Mutating a nanobody against a DUF4160 domain-containing protein

A protein surface that mixes hydrophobic side chains with amides and carboxylates poses a chemical problem: a binder must cover the nonpolar groups while leaving the polar ones either a partner or access to water. The site considered here, on a DUF4160 domain-containing protein from Chitinophagaceae, is such a surface, formed by a helix and nearby loop and strand residues.

Target sequence: MPTLHLFEGIKVEVYSRDHLPPHVHVRYGGDEALLEIQSGAILAGHLPVSVLRKCRKWMKEDGITAWLLQNFYVLNPGLKK

Starting nanobody (VHH) sequence: QVQLQESGGGLVQAGGSLRLSCVASGRTDSNNNSVWFRQAPGKERKFVAAINDDDTTYAESVKGRFTISRDNAKNTVHLQMNSLKPEDTAVYYCHSLFAGISAAYWGKGTQVTVSS

Folding the sequences together gives this model.
Amino acid sequence: MPTLHLFEGIKVEVYSRDHLPPHVHVRYGGDEALLEIQSGAILAGHLPVSVLRKCRKWMKEDGITAWLLQNFYVLNPGLKK
Amino acid sequence: QVQLQESGGGLVQAGGSLRLSCVASGRTDSNNNSVWFRQAPGKERKFVAAINDDDTTYAESVKGRFTISRDNAKNTVHLQMNSLKPEDTAVYYCHSLFAGISAAYWGKGTQVTVSS
């Protein structure tokens, strides 16, 4: 699955054949969580609080949320309305 | 595999224009999302603009000055940069995610320097 960002041992990925709401898969060590792109909410899984904080900060940088949505829908075109 | 190569960088006076190109070679497809990021010395890589088909997104700092476009016949993404400012000085990187192969690639970067 394509990695969109790798920083401080944190890997942010998008998957094809996935589901709504739009989300990224975040991996750190043996931990994994699904983070909703627009809110940063945990949809499933767990990550250390410090990792979640860093991911959410990055996802809110200028243009990043929109870029993540574009990548999600490029891989999941059937989920667009 | 795919390779991305940026070109069109250089030295330009403030207020001037440059046009960057990012050419994809290898096993590509038209169903992709392409993006420009830039990295100023000592700073983090920052989002500039992205394009998927007709869907474009811009960072606030470049809206109205930069235009991203794509030429699928040439597997090329362009960034037209107008009204350049010294703050636009950075290495500009392209990145493309190709849906058909579920893979993403970075280019090697091209230097843009805007003098006052």

Residues are numbered sequentially along each chain, not by an antibody scheme. Every structure and every effect on binding described here is computed rather than measured. Each round mutates the running best, initially the starting nanobody, and mutations are carried forward only where stated.

Round 1 makes N33G in CDR1, where Asn33 lies against target Gln70 and Val74 and hydrogen-bonds to target Asn71. Checked in silico, the mutation looks like a downgrade. Glycine only grazes Gln70 and Val74, the bond to Asn71 is gone, and the CDR2 hydrogen bonds to Gln70 rearrange. Removing the side chain probably leaves this part of the helix poorly covered.

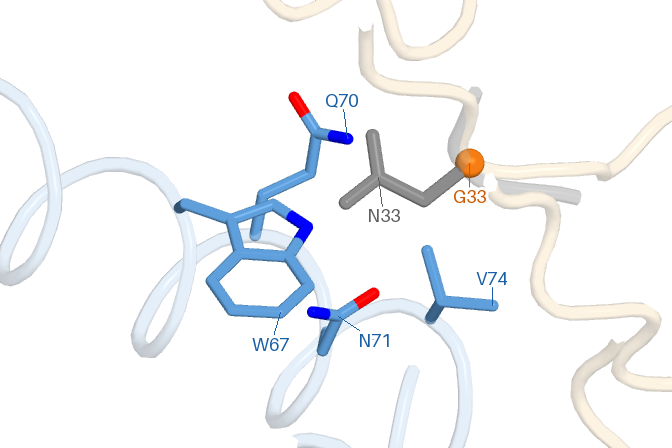
N33G near target Trp67, Gln70, Asn71 and Val74, with the old side chain gray, the new one orange and target residues blue. Each close-up shows one of several predicted models, with close polar atoms joined by dashes; the text goes by what most predictions agree on, which may be fewer bonds.

Round 2 makes L97R in CDR3, where Leu97 nestles among target Pro2, Asn71 and Leu75. Predicted binding gets far worse. The variant cannot be placed reliably on the target, plausibly because a long, charged side chain is ill suited to this largely nonpolar spot.

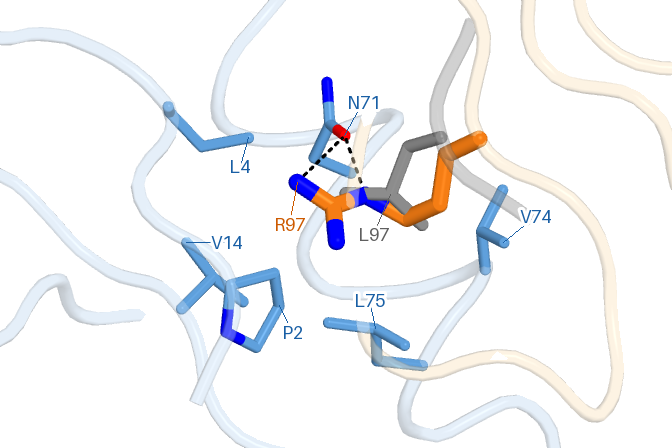
L97R with target Pro2, Leu4, Val14, Asn71, Val74 and Leu75.

Round 3 makes N33Q, lengthening by one methylene the amide that meets target Gln70, Asn71 and Val74. In the model, the nanobody appears to bind much less tightly. Gln33 hydrogen-bonds to target Trp67, Gln70 and Asn71, but binder Asn52 leaves Val74 and binder Asp55 loses its backbone hydrogen bond to Gln70. The extra length may displace these neighbors at a cost the new bonds do not repay.

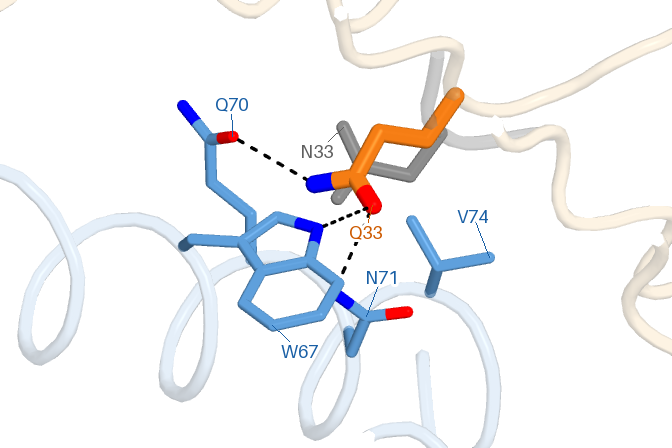
N33Q with target Trp67, Gln70, Asn71 and Val74.

Round 4 makes N31T+N33R+A50R+L97M. Binder Asn33 and Leu97 have the contacts described above, while Asn31 brushes target Val74 and Ala50 brushes target Trp67 and Gln70. The predicted hold on the target is far looser. No dependable binding geometry emerges. Two arginines may crowd the helix, although no single mutation can be blamed.

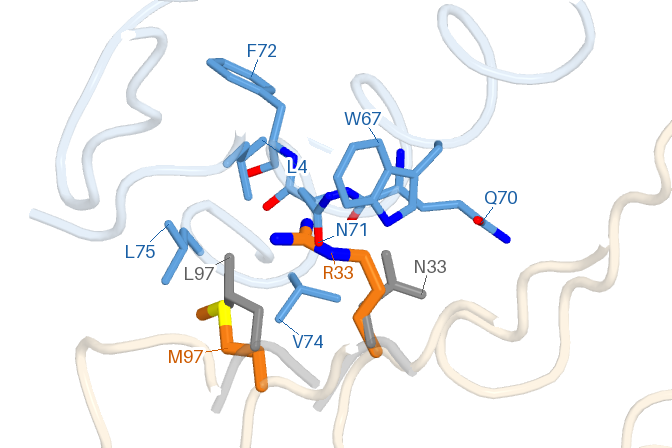
L97M and N33R, with the variant laid onto the earlier design's pose, near target residues including Trp67, Gln70, Asn71 and Leu75.

Round 5 makes T57I in CDR2, where Thr57 touches target Ala66 and hydrogen-bonds to target Gln70. With isoleucine in place, computed binding rises, and the variant becomes the running best. Ile57 rests on both residues without that hydrogen bond. Binder Asp54 gains a salt bridge to target Lys80, binder Asp55 trades its backbone bond to Gln70 for another hydrogen bond, and binder Asn52 leaves target Val74. The gain may owe as much to these adjustments as to the isoleucine's own packing.

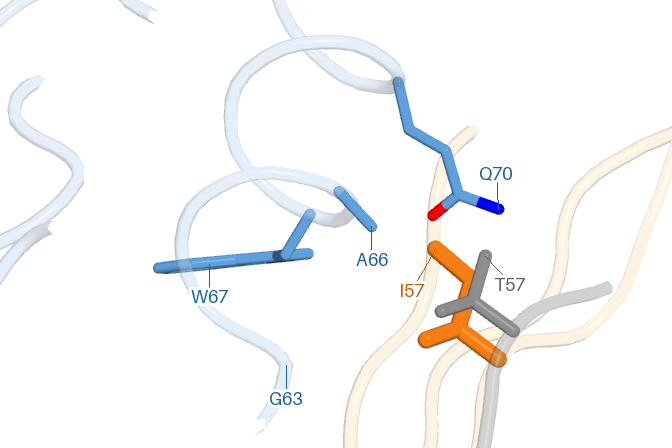
T57I with target Gly63, Ala66, Trp67 and Gln70.

Round 6 makes I57N, replacing the isoleucine on target Ala66 and Gln70 with an amide. The variant is expected to surpass the running best in binding, and takes its place. Asn57 keeps the Ala66 contact and hydrogen-bonds to Gln70, while binder Asn52 and Asp55 return to their earlier contacts. The likely advantage is that the original polar network now coexists with the salt bridge to target Lys80.

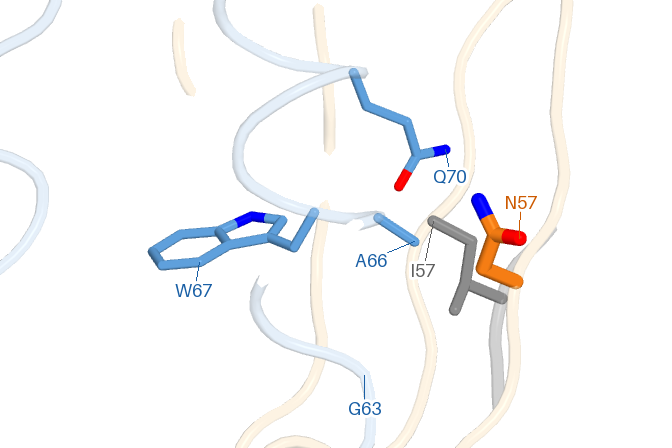
I57N with target Gly63, Ala66, Trp67 and Gln70.

Round 7 makes N31F+D55S+T56H+L97Q. In the binder, Asn31 skims target Val74, Asp55 and, lightly, Thr56 contact target Gln70, and Leu97 meets target Pro2, Asn71 and Leu75. In silico, the combination looks like a large downgrade. The model settles on no trustworthy complex. A polar residue in place of Leu97 is a plausible cause, but its effect is not isolated.

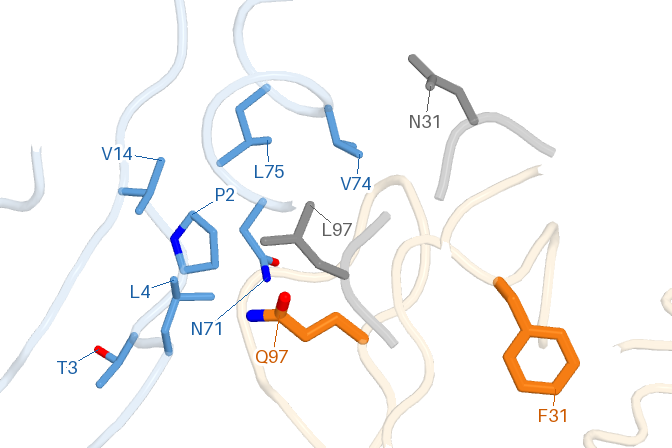
L97Q and N31F with target residues including Pro2, Asn71, Val74 and Leu75.

Round 8 makes N33V+N52L+N57I+S102V. The three binder asparagines together contact target Ala66, Gln70, Asn71 and Val74, while Ser102 in CDR3 lightly touches target Met1, Pro2, Ser16 and Leu75. Predicted binding gets better, and all four mutations are carried forward. Val33 covers target Gln70, Asn71 and Val74, Leu52 covers Gln70 and Val74, Ile57 spans Ala66, Trp67 and Gln70, and Val102 reaches Pro2. Binder Phe47 and Ala50 gain contacts with target Ile64 and Trp67, respectively. Broader nonpolar packing seems to outweigh the loss of the asparagine hydrogen bonds and the Lys80 salt bridge. The credit belongs to the set, especially since Ile57 alone was inferior to Asn57.

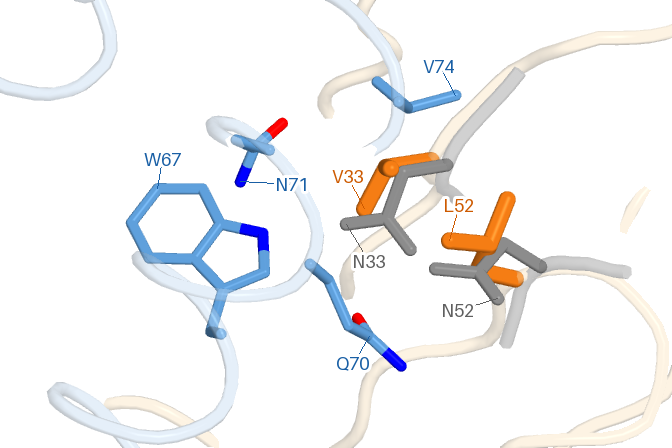
N33V and N52L with target Trp67, Gln70, Asn71 and Val74.

Round 9 makes D29F+L52N+D53N+D54E. Binder Leu52 lies on target Gln70 and Val74, whereas the three aspartates have no lasting target contact. The modelled nanobody appears to bind less tightly. Asn52 retains only Gln70, binder Ile57 leaves target Trp67, and binder Asp55 loses a hydrogen bond to Gln70. Glu54 forms a salt bridge with target Lys80, which apparently cannot offset these losses.

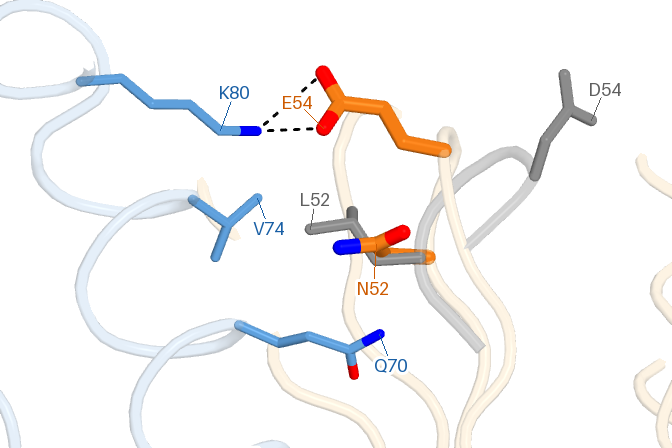
L52N and D54E with target Gln70, Val74 and Lys80.

Round 10 makes V35F in CDR1, where Val35 sits against target Trp67. The computed hold is much looser. Phe35 touches target Trp67 and Gln70, but the nanobody shifts, pulling its Val33 off target Asn71 and Val74 and its Phe37 off target Ile64. The ring probably acts as a wedge in a space that valine already fills.

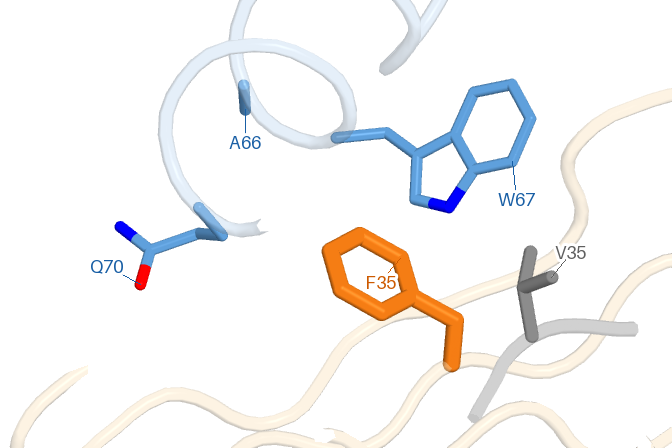
V35F with target Ala66, Trp67 and Gln70.

Round 11 makes I57Y, at the isoleucine spanning target Ala66, Trp67 and Gln70. With tyrosine in place, predicted binding falls. Tyr57 misses Trp67, binder Asp55 loses a hydrogen bond to Gln70, and binder Glu60 no longer rests against target Asp62. The bulky ring may fit the helix less well than a smaller side chain.

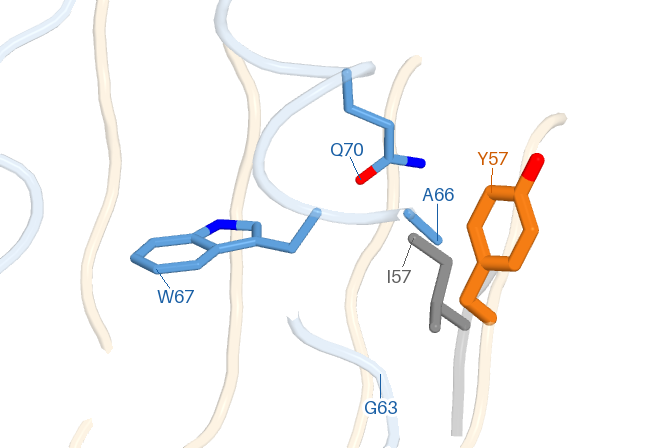
I57Y with target Gly63, Ala66, Trp67 and Gln70.

Round 12 makes I57L, moving the branch point of the same side chain on target Ala66, Trp67 and Gln70. The variant is expected to roughly equal the running best in binding, so Ile57 stays. Leucine keeps all three contacts, although binder Glu60 again loses its packing with target Asp62. Either isomer seems to fit here.

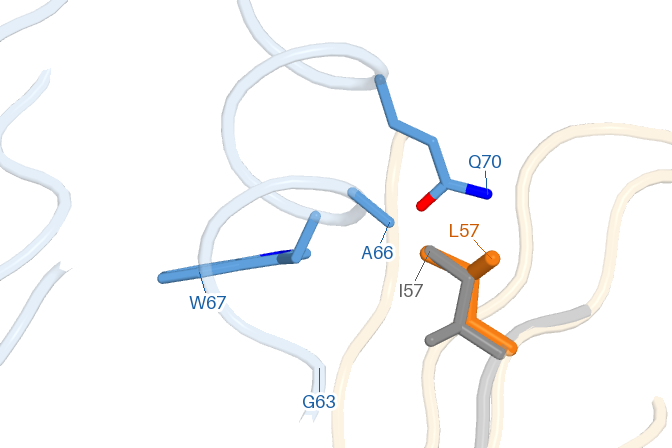
I57L with target Gly63, Ala66, Trp67 and Gln70.

Round 13 makes I51H in CDR2, where Ile51 has only marginal contact with target Gln70. By computation, this looks like a large downgrade. His51 makes no persistent target contact, binder Phe47 and Ala50 leave target Trp67, and binder Leu52 leaves target Val74. Ile51 probably supports these neighbors from within the nanobody, a role that a polar ring fills poorly.

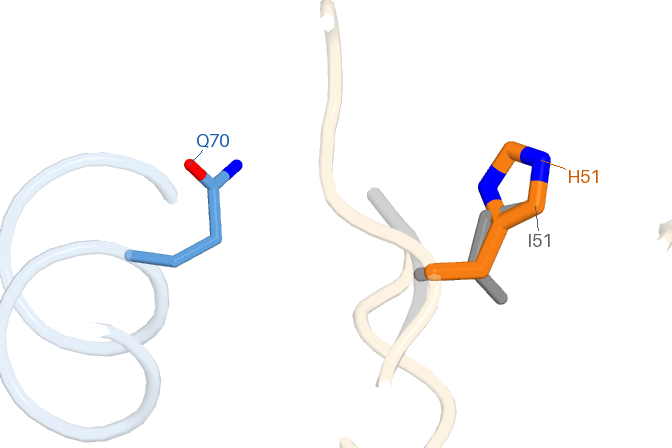
I51H with target Gln70.

Round 14 makes V33L, enlarging the valine that covers target Gln70, Asn71 and Val74. Modelled binding gets far worse. Leu33 exchanges Val74 for target Trp67, which loses its contacts with binder Ala50 and Ile57, and binder His95 loses its hydrogen bond to the backbone of target Thr3. As with glutamine, a longer side chain seems to intrude toward Trp67 and unsettle its neighbors.

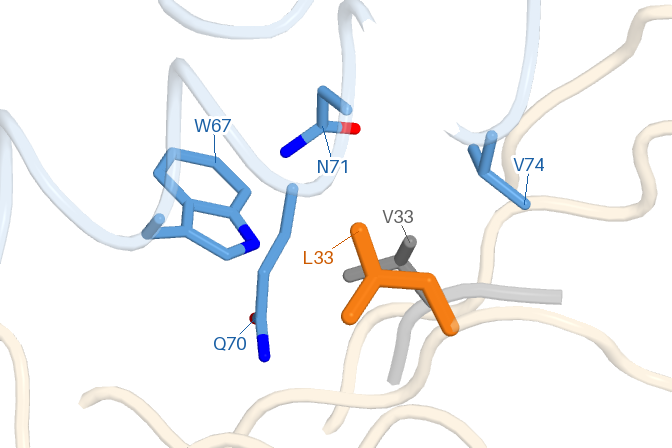
V33L with target Trp67, Gln70, Asn71 and Val74.

Round 15 makes A59N in CDR2, where Ala59 just reaches target Asp62. The predicted hold is neither appreciably tighter nor looser, and Ala59 stays. Asn59 makes fuller contact with Asp62, but perhaps gains little over its interactions with water.

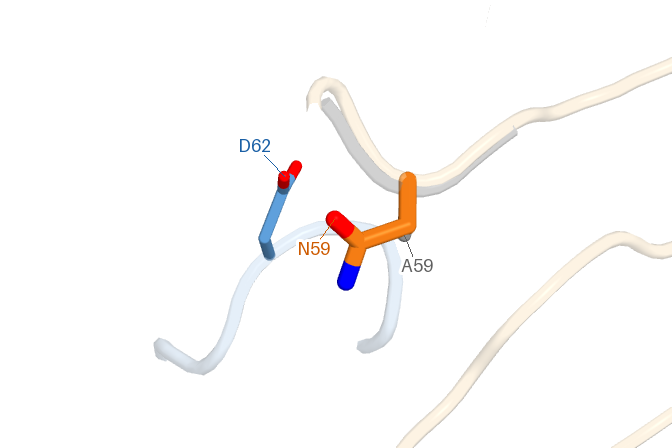
A59N with target Asp62.

Round 16 makes V33I, adding one carbon to the valine on target Gln70, Asn71 and Val74. With isoleucine in place, computed binding falls. Ile33 keeps all three contacts, but binder Ala50 leaves target Trp67. Even this small addition seems to crowd the site, though less severely than leucine does.

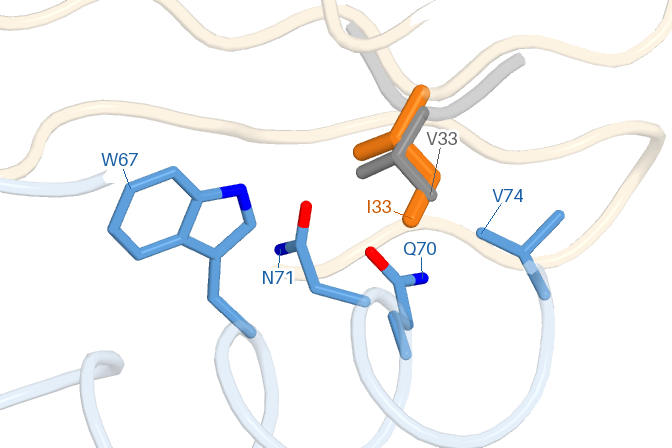
V33I with target Trp67, Gln70, Asn71 and Val74.

The best design overall is that of round 8, which differs from the start by N33V+N52L+T57I+S102V. It is predicted to bind far better than the starting nanobody, and its interface is modelled with confidence.

Final sequence: QVQLQESGGGLVQAGGSLRLSCVASGRTDSNNVSVWFRQAPGKERKFVAAILDDDTIYAESVKGRFTISRDNAKNTVHLQMNSLKPEDTAVYYCHSLFAGIVAAYWGKGTQVTVSS

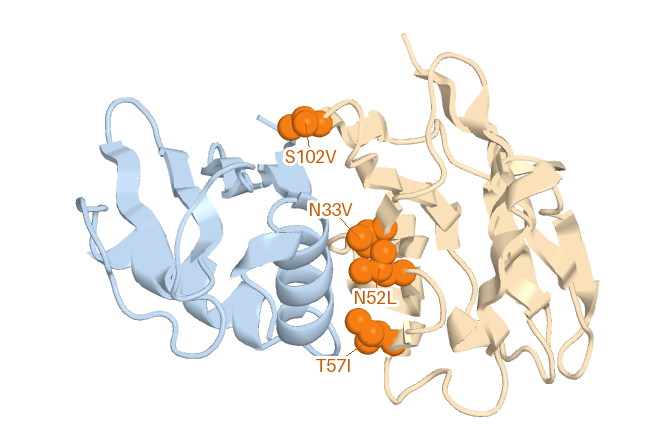
The whole final complex, with the target pale blue, the binder pale orange and the side chains that differ from the start as orange spheres.

The predictions favor a binder that covers the target helix from Ile64 to Leu75 with closely fitted nonpolar side chains. Binder Val35, Phe37, Phe47, Ala50 and Ile57 surround target Trp67, while binder Val33, Leu52 and Ala99 cover target Val74. Position 33 favors compact valine over leucine or isoleucine. Position 57 is more tolerant, accepting isoleucine or leucine, and asparagine did better than isoleucine in the earlier background. Binder Leu97 and Val102 meet target Pro2, and every variant lacking Leu97 fares far worse. Leu52 and Val102 are supported only as parts of combinations.

Polar contacts complete the modelled interface, joining binder Lys46, Asp55, Glu60 and His95 to target Glu61, Gln70, Asp62 and Thr3, respectively. The predictions disfavor glycine or long side chains at binder position 33, phenylalanine at 35, histidine at 51, tyrosine at 57 and arginine at 97. They also disfavor adding a hydrogen bond or salt bridge at the expense of the surrounding packing on target Trp67 and Val74.